# Fitting a nanobody against the active-site face of a thioredoxin

This site on a Streptosporangiales thioredoxin posed a mixed chemical problem. It offered an exposed tryptophan, a hydrophobic patch of methionine and leucine, an acidic loop, and open backbone in need of hydrogen-bond partners. A binder had to cover the greasy parts without burying the polar ones unsatisfied.

Target sequence: MSTAIATTDTFDELINGDLPVLVEFGAVWCGPCRMIEPVLEEMSVEYADRLRVAKIDVDEHPEIAMRYGALSVPTLILFKDGEQIRRTVGARPKRQLLKALEGGF

Starting nanobody: QVQLVESGGGLVQAGGSLRLSCVVSGSIFRSSAFGWYRQAPGKQRELVAAIFVNGNTYYVDSVKGRFTISKDNAKKTVYLQMNSLKPEDTADYFCNLGRASIDGATVWGQGTQVTVSS

Predicted structure:
């Protein structure tokens, strides 16, 4: 239902779950990350039956950020069965974000 | 406008050291994360070291203990100290910044070549 908080310890279990997972790589200093937060919260409720939404802080979890090359924030990655299937960078309007993820959930 | 200029590459004997520099123009230096990437002939560009806004650093296993990323805020420069160099480290080296972004645009510099001979 709500956006989950991912950590290094929980990340692998999260992306290998039974639903696709949209992960926002973000940081506390990232103004654009705050701009898309309402959109992510809307999606987490609207698509709760077929999509999980999570956030991970790149400064607190650099190992995960480095694994996926997520140095720019926000970076949004859609995972399905543990695999990255969609990727977009930047704080895009909801319509553009949904288009970037089209077919992934 | 952000520009990135890499320098400090060259030819070095295995076991030797090099220090790469990346001079960053623009006022966003302090609020950016930085990464050093390398690209060997015929291979994809890979991130090898990063320094995050909070100062934490991270390295891929193949360079851990040998490479050190650092930055100098006054000079707006990111460094990669490369020690105990191996022929496998031969590549073009690029720096890049991670920033807060609306449009996701990325700019690369021209890179600096590192060649490690046996």
């Amino acid at each position: 239902m709500s956006t989950a908080i991912a950590t290094t310890d929980t990340f692998d279990e999260l992306i290998n779950g039974d639903l696709p997972v949209l992960v926002e790589f973000g940081a506390v200093w990232c103004g654009p990350c705050r701009m898309i937060e309402p959109v992510l919260e809307e999606m987490s409720v609207e698509y709760a039956d077929r999509l999980r939404v999570a956030k991970i802080d790149v400064d607190e979890h650099p190992e995960i950020a480095m694994r996926y090359g997520a140095l720019s924030v926000p970076t949004l990655i859609l995972f399905k069965d543990g695999e990255q299937i969609r990727r977009t960078v930047g704080a895009r309007p909801k319509r553009q974000l949904l288009k970037a993820l089209e077919g992934g959930f | 406008q952000v520009q990135l200029v890499e320098s400090g590459g060259g030819l070095v004997q295995a076991g030797g050291s090099l220090r790469l520099s990346c001079v960053v123009s623009g006022s966003i230096f302090r609020s950016s994360a930085f990464g050093w990437y390398r690209q060997a002939p015929g291979k994809q560009r890979e991130l090898v070291a990063a320094i995050f806004v909070n100062g934490n650093t991270y390295y891929v296993d193949s360079v851990k203990g040998r490479f050190t990323i650092s930055k100098d805020n006054a000079k707006k420069t990111v460094y990669l100290q490369m020690n105990s160099l191996k022929p496998e480290d031969t590549a073009d080296y690029f720096c890049n910044l991670g920033r807060a972004s609306i449009d996701g645009a990325t700019v690369w510099g021209q890179g600096t070549q590192v060649t490690v001979s046996s």

Residues are numbered sequentially along each chain, not by an antibody scheme. All structures and outcomes here are computed predictions, plausible but untested by experiment.

At the start, the nanobody's CDR2 and framework Leu47 covered the surface around target Asp59, Met66 and Leu71. CDR3 lay against target Pro32 and hydrogen-bonded through its backbone to target Ser72, Val73 and Ala91. Each design was made from the running best and compared with it.

## p.Ala100Tyr

The CDR3 mutation p.Ala100Tyr gave a predicted loss. Alanine had nestled against target Trp29, Cys30 and Pro32, and with tyrosine the complex could not be placed reliably. The ring may have been too bulky for that corner.

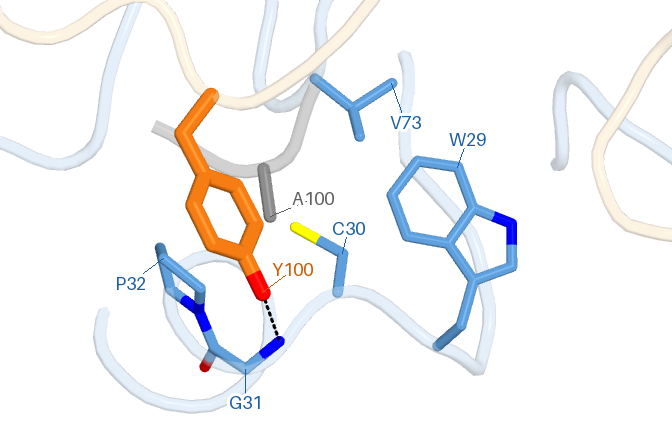
The p.Ala100Tyr site, with the old side chain gray, the new one orange, and target residues including Trp29, Cys30 and Pro32 blue. In every panel, a dashed line is a polar contact in that particular model; the discussion ignores those that don't recur across predictions.

## p.Gly35Ser/p.Asn56Asp/p.Tyr59Asp/p.Leu97Pro

With p.Gly35Ser/p.Asn56Asp/p.Tyr59Asp/p.Leu97Pro, the nanobody was a far poorer predicted binder, and its position became uncertain. Binder Asn56 had hydrogen-bonded to the backbone of target Asp59, while the other mutated residues only grazed the target. Placing one acid beside another could have hurt, as could a proline at the base of CDR3, but neither was isolated.

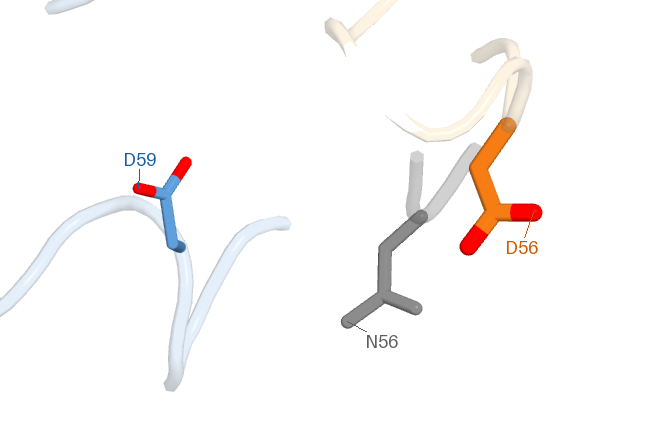
The p.Asn56Asp mutation beside target Asp59.

## p.Arg30Ser/p.Phe34Val/p.Asn54Ser/p.Arg99Ile

The combination p.Arg30Ser/p.Phe34Val/p.Asn54Ser/p.Arg99Ile scored level with the running best and was not kept. Binder Ser54 lacked asparagine's hydrogen bond to target Asp59, and CDR2 lost some packing, while Leu47 reached target Gly69. Binder Ile99 preserved arginine's backbone bonds to target Ser72 and Val73, suggesting that these did not need the long, charged side chain.

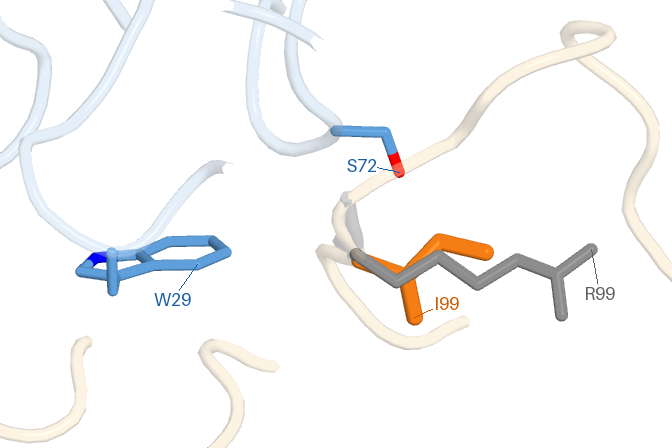
The p.Arg99Ile mutation with target Trp29 and Ser72.

## p.Tyr59Asp

Alone, p.Tyr59Asp left predicted binding essentially unchanged and was set aside. Both residues at this CDR2 position merely brushed target Met66, so this mutation by itself did not account for the large loss in the earlier combination.

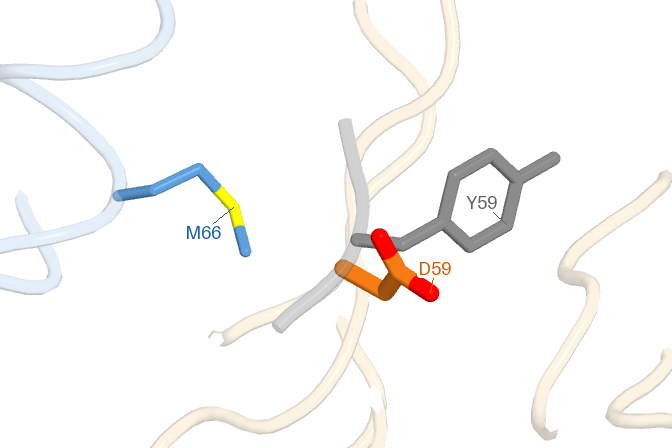
The p.Tyr59Asp mutation near target Met66.

## p.Tyr58His

In CDR2, p.Tyr58His produced a predicted gain and became the running best. Tyrosine had rested on target Glu63 and Met66, whereas histidine lay against Pro62 and Met66. The smaller ring perhaps sat more comfortably along this helix while still covering the methionine.

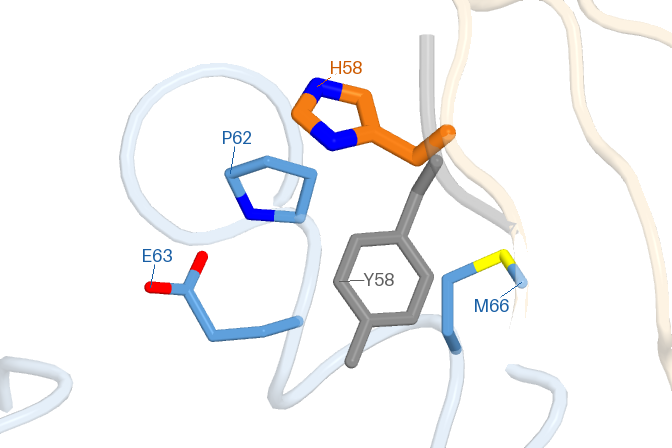
The p.Tyr58His mutation against target Pro62, Glu63 and Met66.

## p.Phe52Met/p.Asn54Lys/p.Gly98Asn/p.Ser101Met

A large predicted loss followed p.Phe52Met/p.Asn54Lys/p.Gly98Asn/p.Ser101Met, with no dependable binding arrangement. Binder Phe52 had spanned target Val58, Pro62, Ala65 and Leu71, and Asn54 had touched target Asp59. In CDR3, Gly98 and Ser101 had flanked the stretch paired with the target backbone. With both loops altered, no single cause could be assigned.

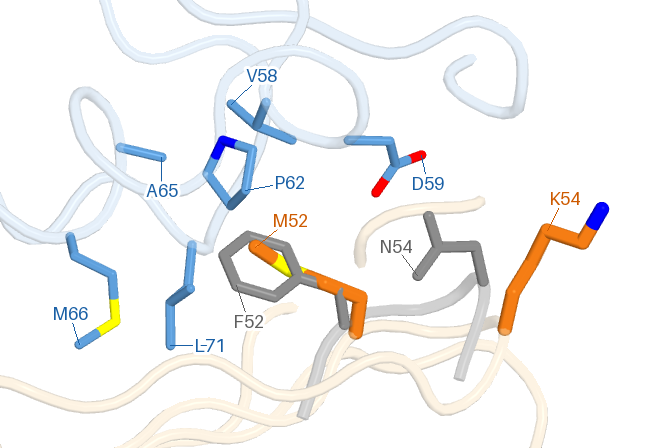
The p.Phe52Met/p.Asn54Lys mutations, overlaid on the earlier pose, with target Val58, Asp59, Pro62 and Leu71.

## p.Ala100Ile

The p.Ala100Ile design scored far below the running best. Alanine's fit against target Trp29, Cys30 and Pro32 gave way to an unresolved placement. Isoleucine suits such nonpolar neighbours chemically, so the difficulty was probably its shape within this arrangement of the loops.

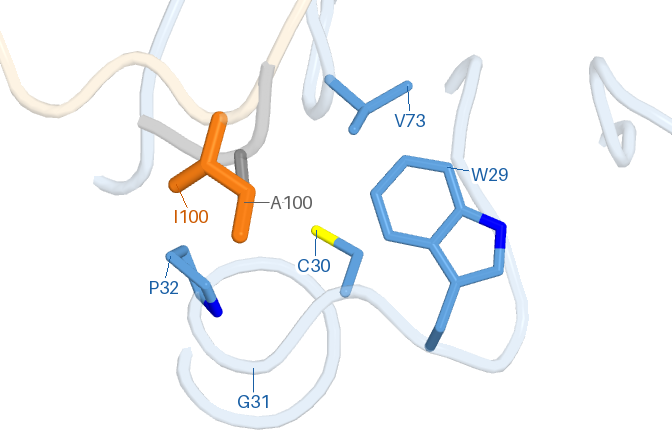
The p.Ala100Ile mutation among target Trp29, Cys30 and Pro32.

## p.Ala50Val

In CDR2, p.Ala50Val was predicted to diminish binding sharply. Valine pressed against target Met66 and Leu71, which alanine had only skimmed, but binder Ala100 lost contact with target Trp29. The extra bulk may have propped the nanobody away from its best fit.

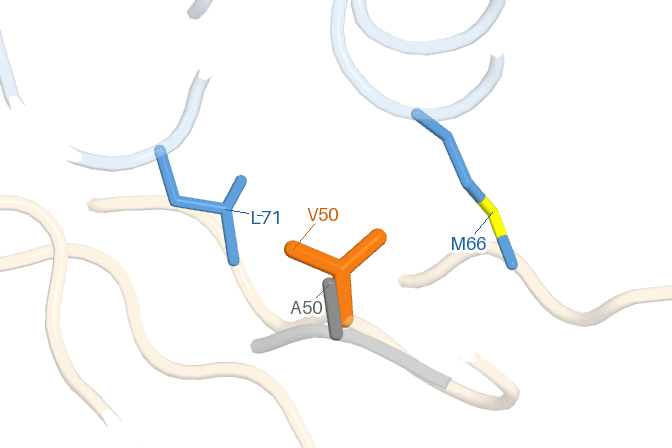
The p.Ala50Val mutation facing target Met66 and Leu71.

## p.Gly98Lys

Introducing p.Gly98Lys brought a large predicted loss and left the docking ambiguous. Binder Gly98 had passed lightly over target Leu71 and Ser72. A side chain here probably crowded the approach of CDR3 or restricted a turn that glycine allowed.

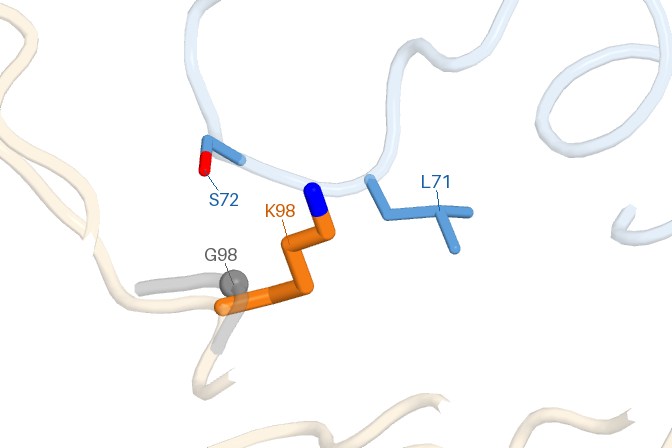
The p.Gly98Lys mutation beside target Leu71 and Ser72.

## p.Ala50Asn

The p.Ala50Asn nanobody was a much poorer predicted binder, with no settled position on the target. Like valine, asparagine added volume opposite target Met66 and Leu71, and its amide would have found few partners on that greasy surface.

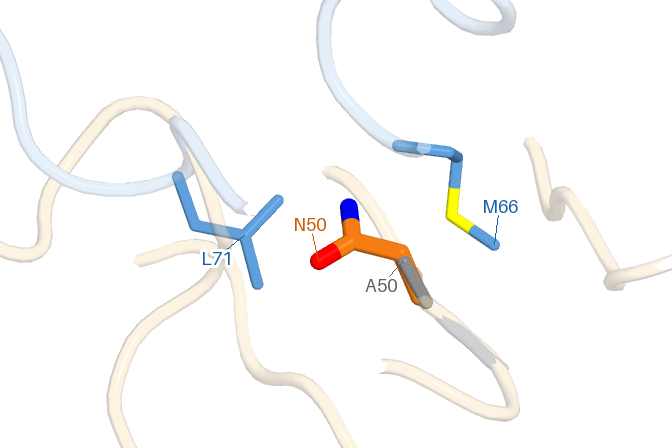
The p.Ala50Asn mutation, overlaid on the earlier pose, with target Met66 and Leu71.

## p.Phe52Asp/p.Asn54Gln/p.Tyr59Phe/p.Ala100Leu

Together, p.Phe52Asp/p.Asn54Gln/p.Tyr59Phe/p.Ala100Leu scored far below the running best and yielded no trustworthy complex. A carboxylate replaced binder Phe52 over hydrophobic target residues, and leucine enlarged the side chain facing target Trp29 and Pro32. Either was a plausible cause, though the other mutations could have contributed.

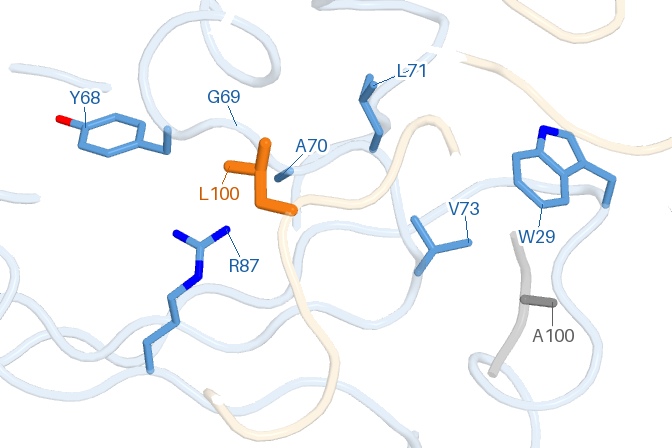
The p.Ala100Leu mutation, overlaid on the earlier pose, with target residues including Trp29, Leu71 and Val73.

## p.Gly98Asp

The mutation p.Gly98Asp was predicted to diminish binding. Aspartate hydrogen-bonded to target Ser72, which glycine had only brushed, but the nanobody shifted. Binder Arg99 lost its backbone bond to target Val73, Phe52 left target Pro62, and Ala100 left target Trp29. The new bonds apparently did not repay that disruption.

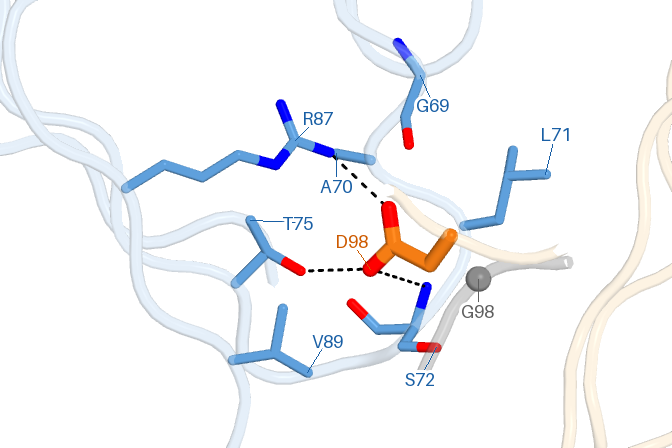
The p.Gly98Asp mutation, with the old binder overlaid on the new pose, near target Leu71 and Ser72.

## p.Arg99Gly

The p.Arg99Gly design scored above the running best and replaced it. Glycine kept the backbone bond to target Val73 and added one to target Leu71, although binder Ala100 drew away from target Trp29 and Cys30. Glycine's flexibility plausibly let CDR3 pair more closely with the target backbone.

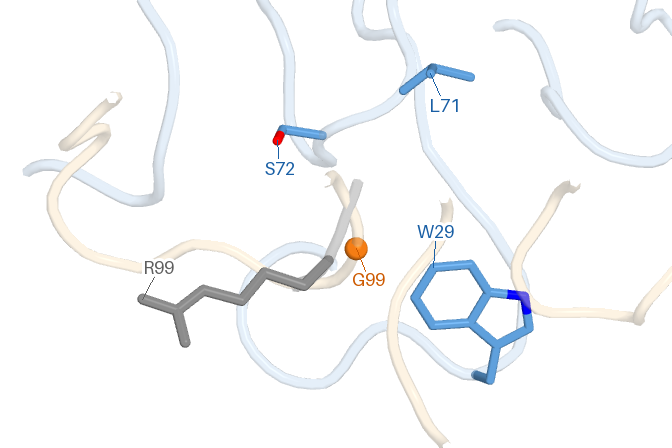
The p.Arg99Gly mutation with target Trp29, Leu71 and Ser72.

## p.Phe52Met/p.Asn54Ser/p.Gly99Leu/p.Ser101Ala

Combining p.Phe52Met/p.Asn54Ser/p.Gly99Leu/p.Ser101Ala led to a large predicted loss. Binder Met52 retained only target Leu71 from phenylalanine's broad footprint, and Ser54 hardly reached target Asp59. Binder Leu99 gave up the backbone bond to target Leu71, while Ala101 kept serine's bonds. Both loops had lost contacts, so the blame could not be apportioned.

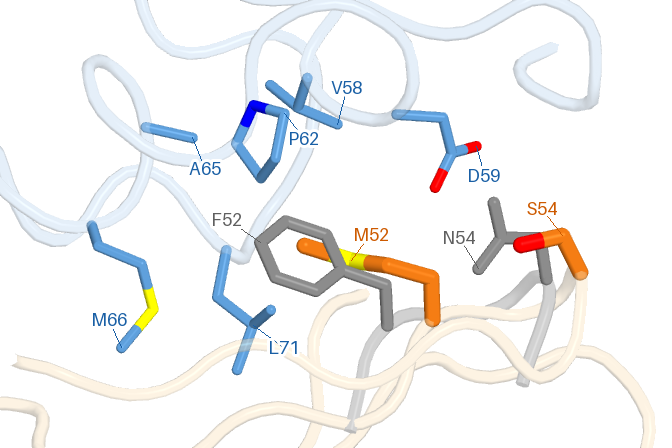
The p.Phe52Met/p.Asn54Ser mutations with target residues including Asp59, Pro62, Met66 and Leu71.

## p.Arg30Ser

On its own, the CDR1 mutation p.Arg30Ser was predicted to boost binding and was carried forward. Neither residue touched the target consistently, so the contacts did not explain the gain.

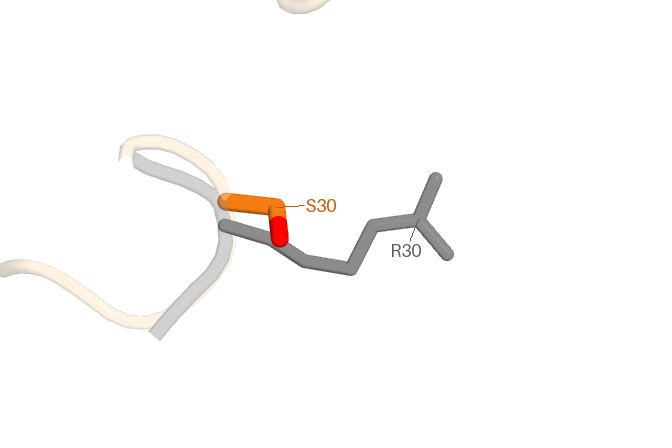
The p.Arg30Ser mutation, with no target residue close enough to draw.

## p.Ser31Leu/p.Phe52Met/p.Asn54Pro/p.Ala100Ile

With p.Ser31Leu/p.Phe52Met/p.Asn54Pro/p.Ala100Ile, the nanobody was a better predicted binder and became the running best. Binder Met52 and Pro54 gathered around target Trp29, leaving the patch that Phe52 had covered and the Asp59 contact made by Asn54. Binder Ile100 added Trp29 to alanine's contact with target Pro32, while Leu31 stayed off the interface.

Elsewhere, binder Asn56 and His58 hydrogen-bonded to target Asp59 and Tyr37 reached target Leu71, though Ile102 lost its contacts with target Pro32 and Ala91. Since p.Ala100Ile alone had brought a large predicted loss in an earlier background, it probably depended on its changed surroundings. No one mutation could take the credit.

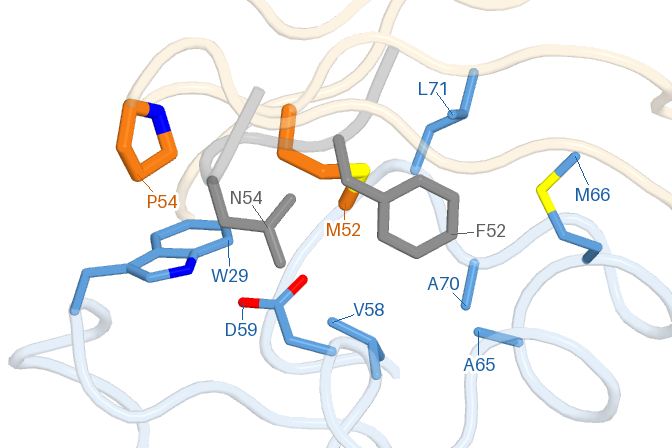
The p.Phe52Met/p.Asn54Pro mutations with target residues including Trp29, Asp59, Met66 and Leu71.

## p.Ile100Leu

Swapping isomers with p.Ile100Leu caused a large predicted loss. The nanobody shifted, and leucine left target Trp29 and Pro32 for glancing contacts with Tyr68, Gly69 and Arg87. Other binder residues picked up target Leu71, but Tyr37 and Gly99 lost it. The position of the side-chain branch seemed to matter more than hydrophobicity.

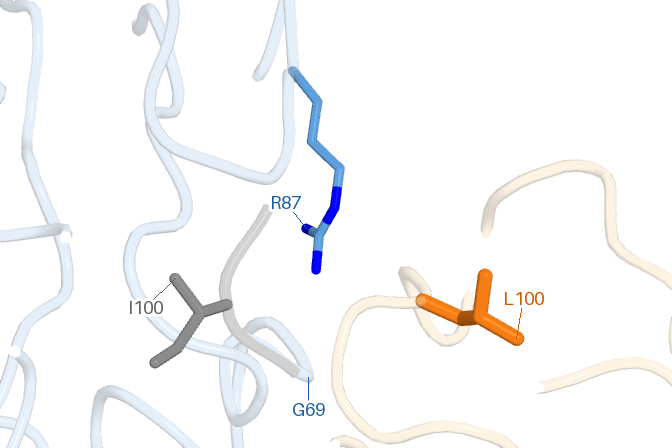
The p.Ile100Leu mutation, with the old binder overlaid on the new pose, near target Gly69 and Arg87.

## p.Ser101Val

In CDR3, p.Ser101Val scored far below the running best. The backbone bond to target Val73 survived, and the contacts offered no explanation. A branched side chain may simply have been awkward so close to the target.

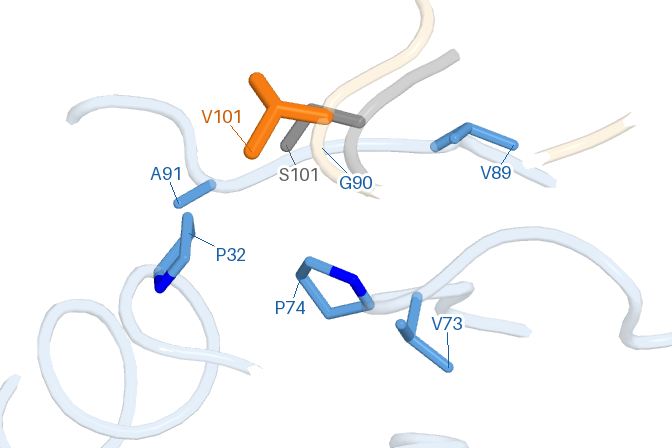
The p.Ser101Val mutation with target residues including Pro32, Val73, Pro74 and Ala91.

## p.Ala50Lys

The mutation p.Ala50Lys was predicted to diminish binding greatly. Lysine added target Leu71 to alanine's contact with Met66, but binder Leu47 lost its hold on Leu71. As with valine and asparagine, there appeared to be too little room, and here a charge also faced the hydrophobic patch.

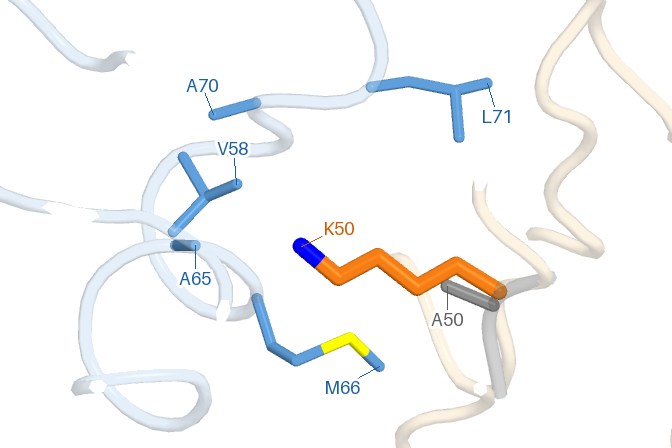
The p.Ala50Lys mutation with target residues including Met66 and Leu71.

## What the predictions favor on this target

The best design carried p.Arg30Ser/p.Ser31Leu/p.Phe52Met/p.Asn54Pro/p.Tyr58His/p.Arg99Gly/p.Ala100Ile. It was a far better predicted binder than the start, with a confidently modelled interface.

Final nanobody: QVQLVESGGGLVQAGGSLRLSCVVSGSIFSLSAFGWYRQAPGKQRELVAAIMVPGNTHYVDSVKGRFTISKDNAKKTVYLQMNSLKPEDTADYFCNLGGISIDGATVWGQGTQVTVSS

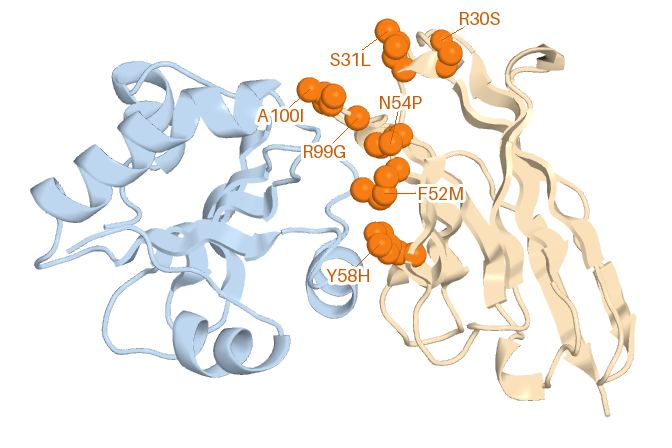
The final complex, with the target pale blue, the binder pale orange, and side chains that differ from the start as orange spheres.

The predictions favored a nonpolar cluster around target Trp29, built from binder Met52, Val53, Pro54 and Ile100, with the isoleucine also covering target Pro32. That cluster was best treated as a unit. Target Met66 and Leu71 suited cover from binder Tyr37, Leu47, His58 and Val60 around a small Ala50, while target Asp59 took hydrogen bonds from binder Asn56 and His58. Along target Leu71 to Val73, the preferred partner was CDR3 backbone, with glycine at binder positions 98 and 99 and serine at 101.

The predictions argued against enlarging binder Ala50 or Gly98, against valine at 101, and against leucine or tyrosine at 100 in the backgrounds tried. A new contact was generally not favored when it disturbed the backbone pairing or the packing around it.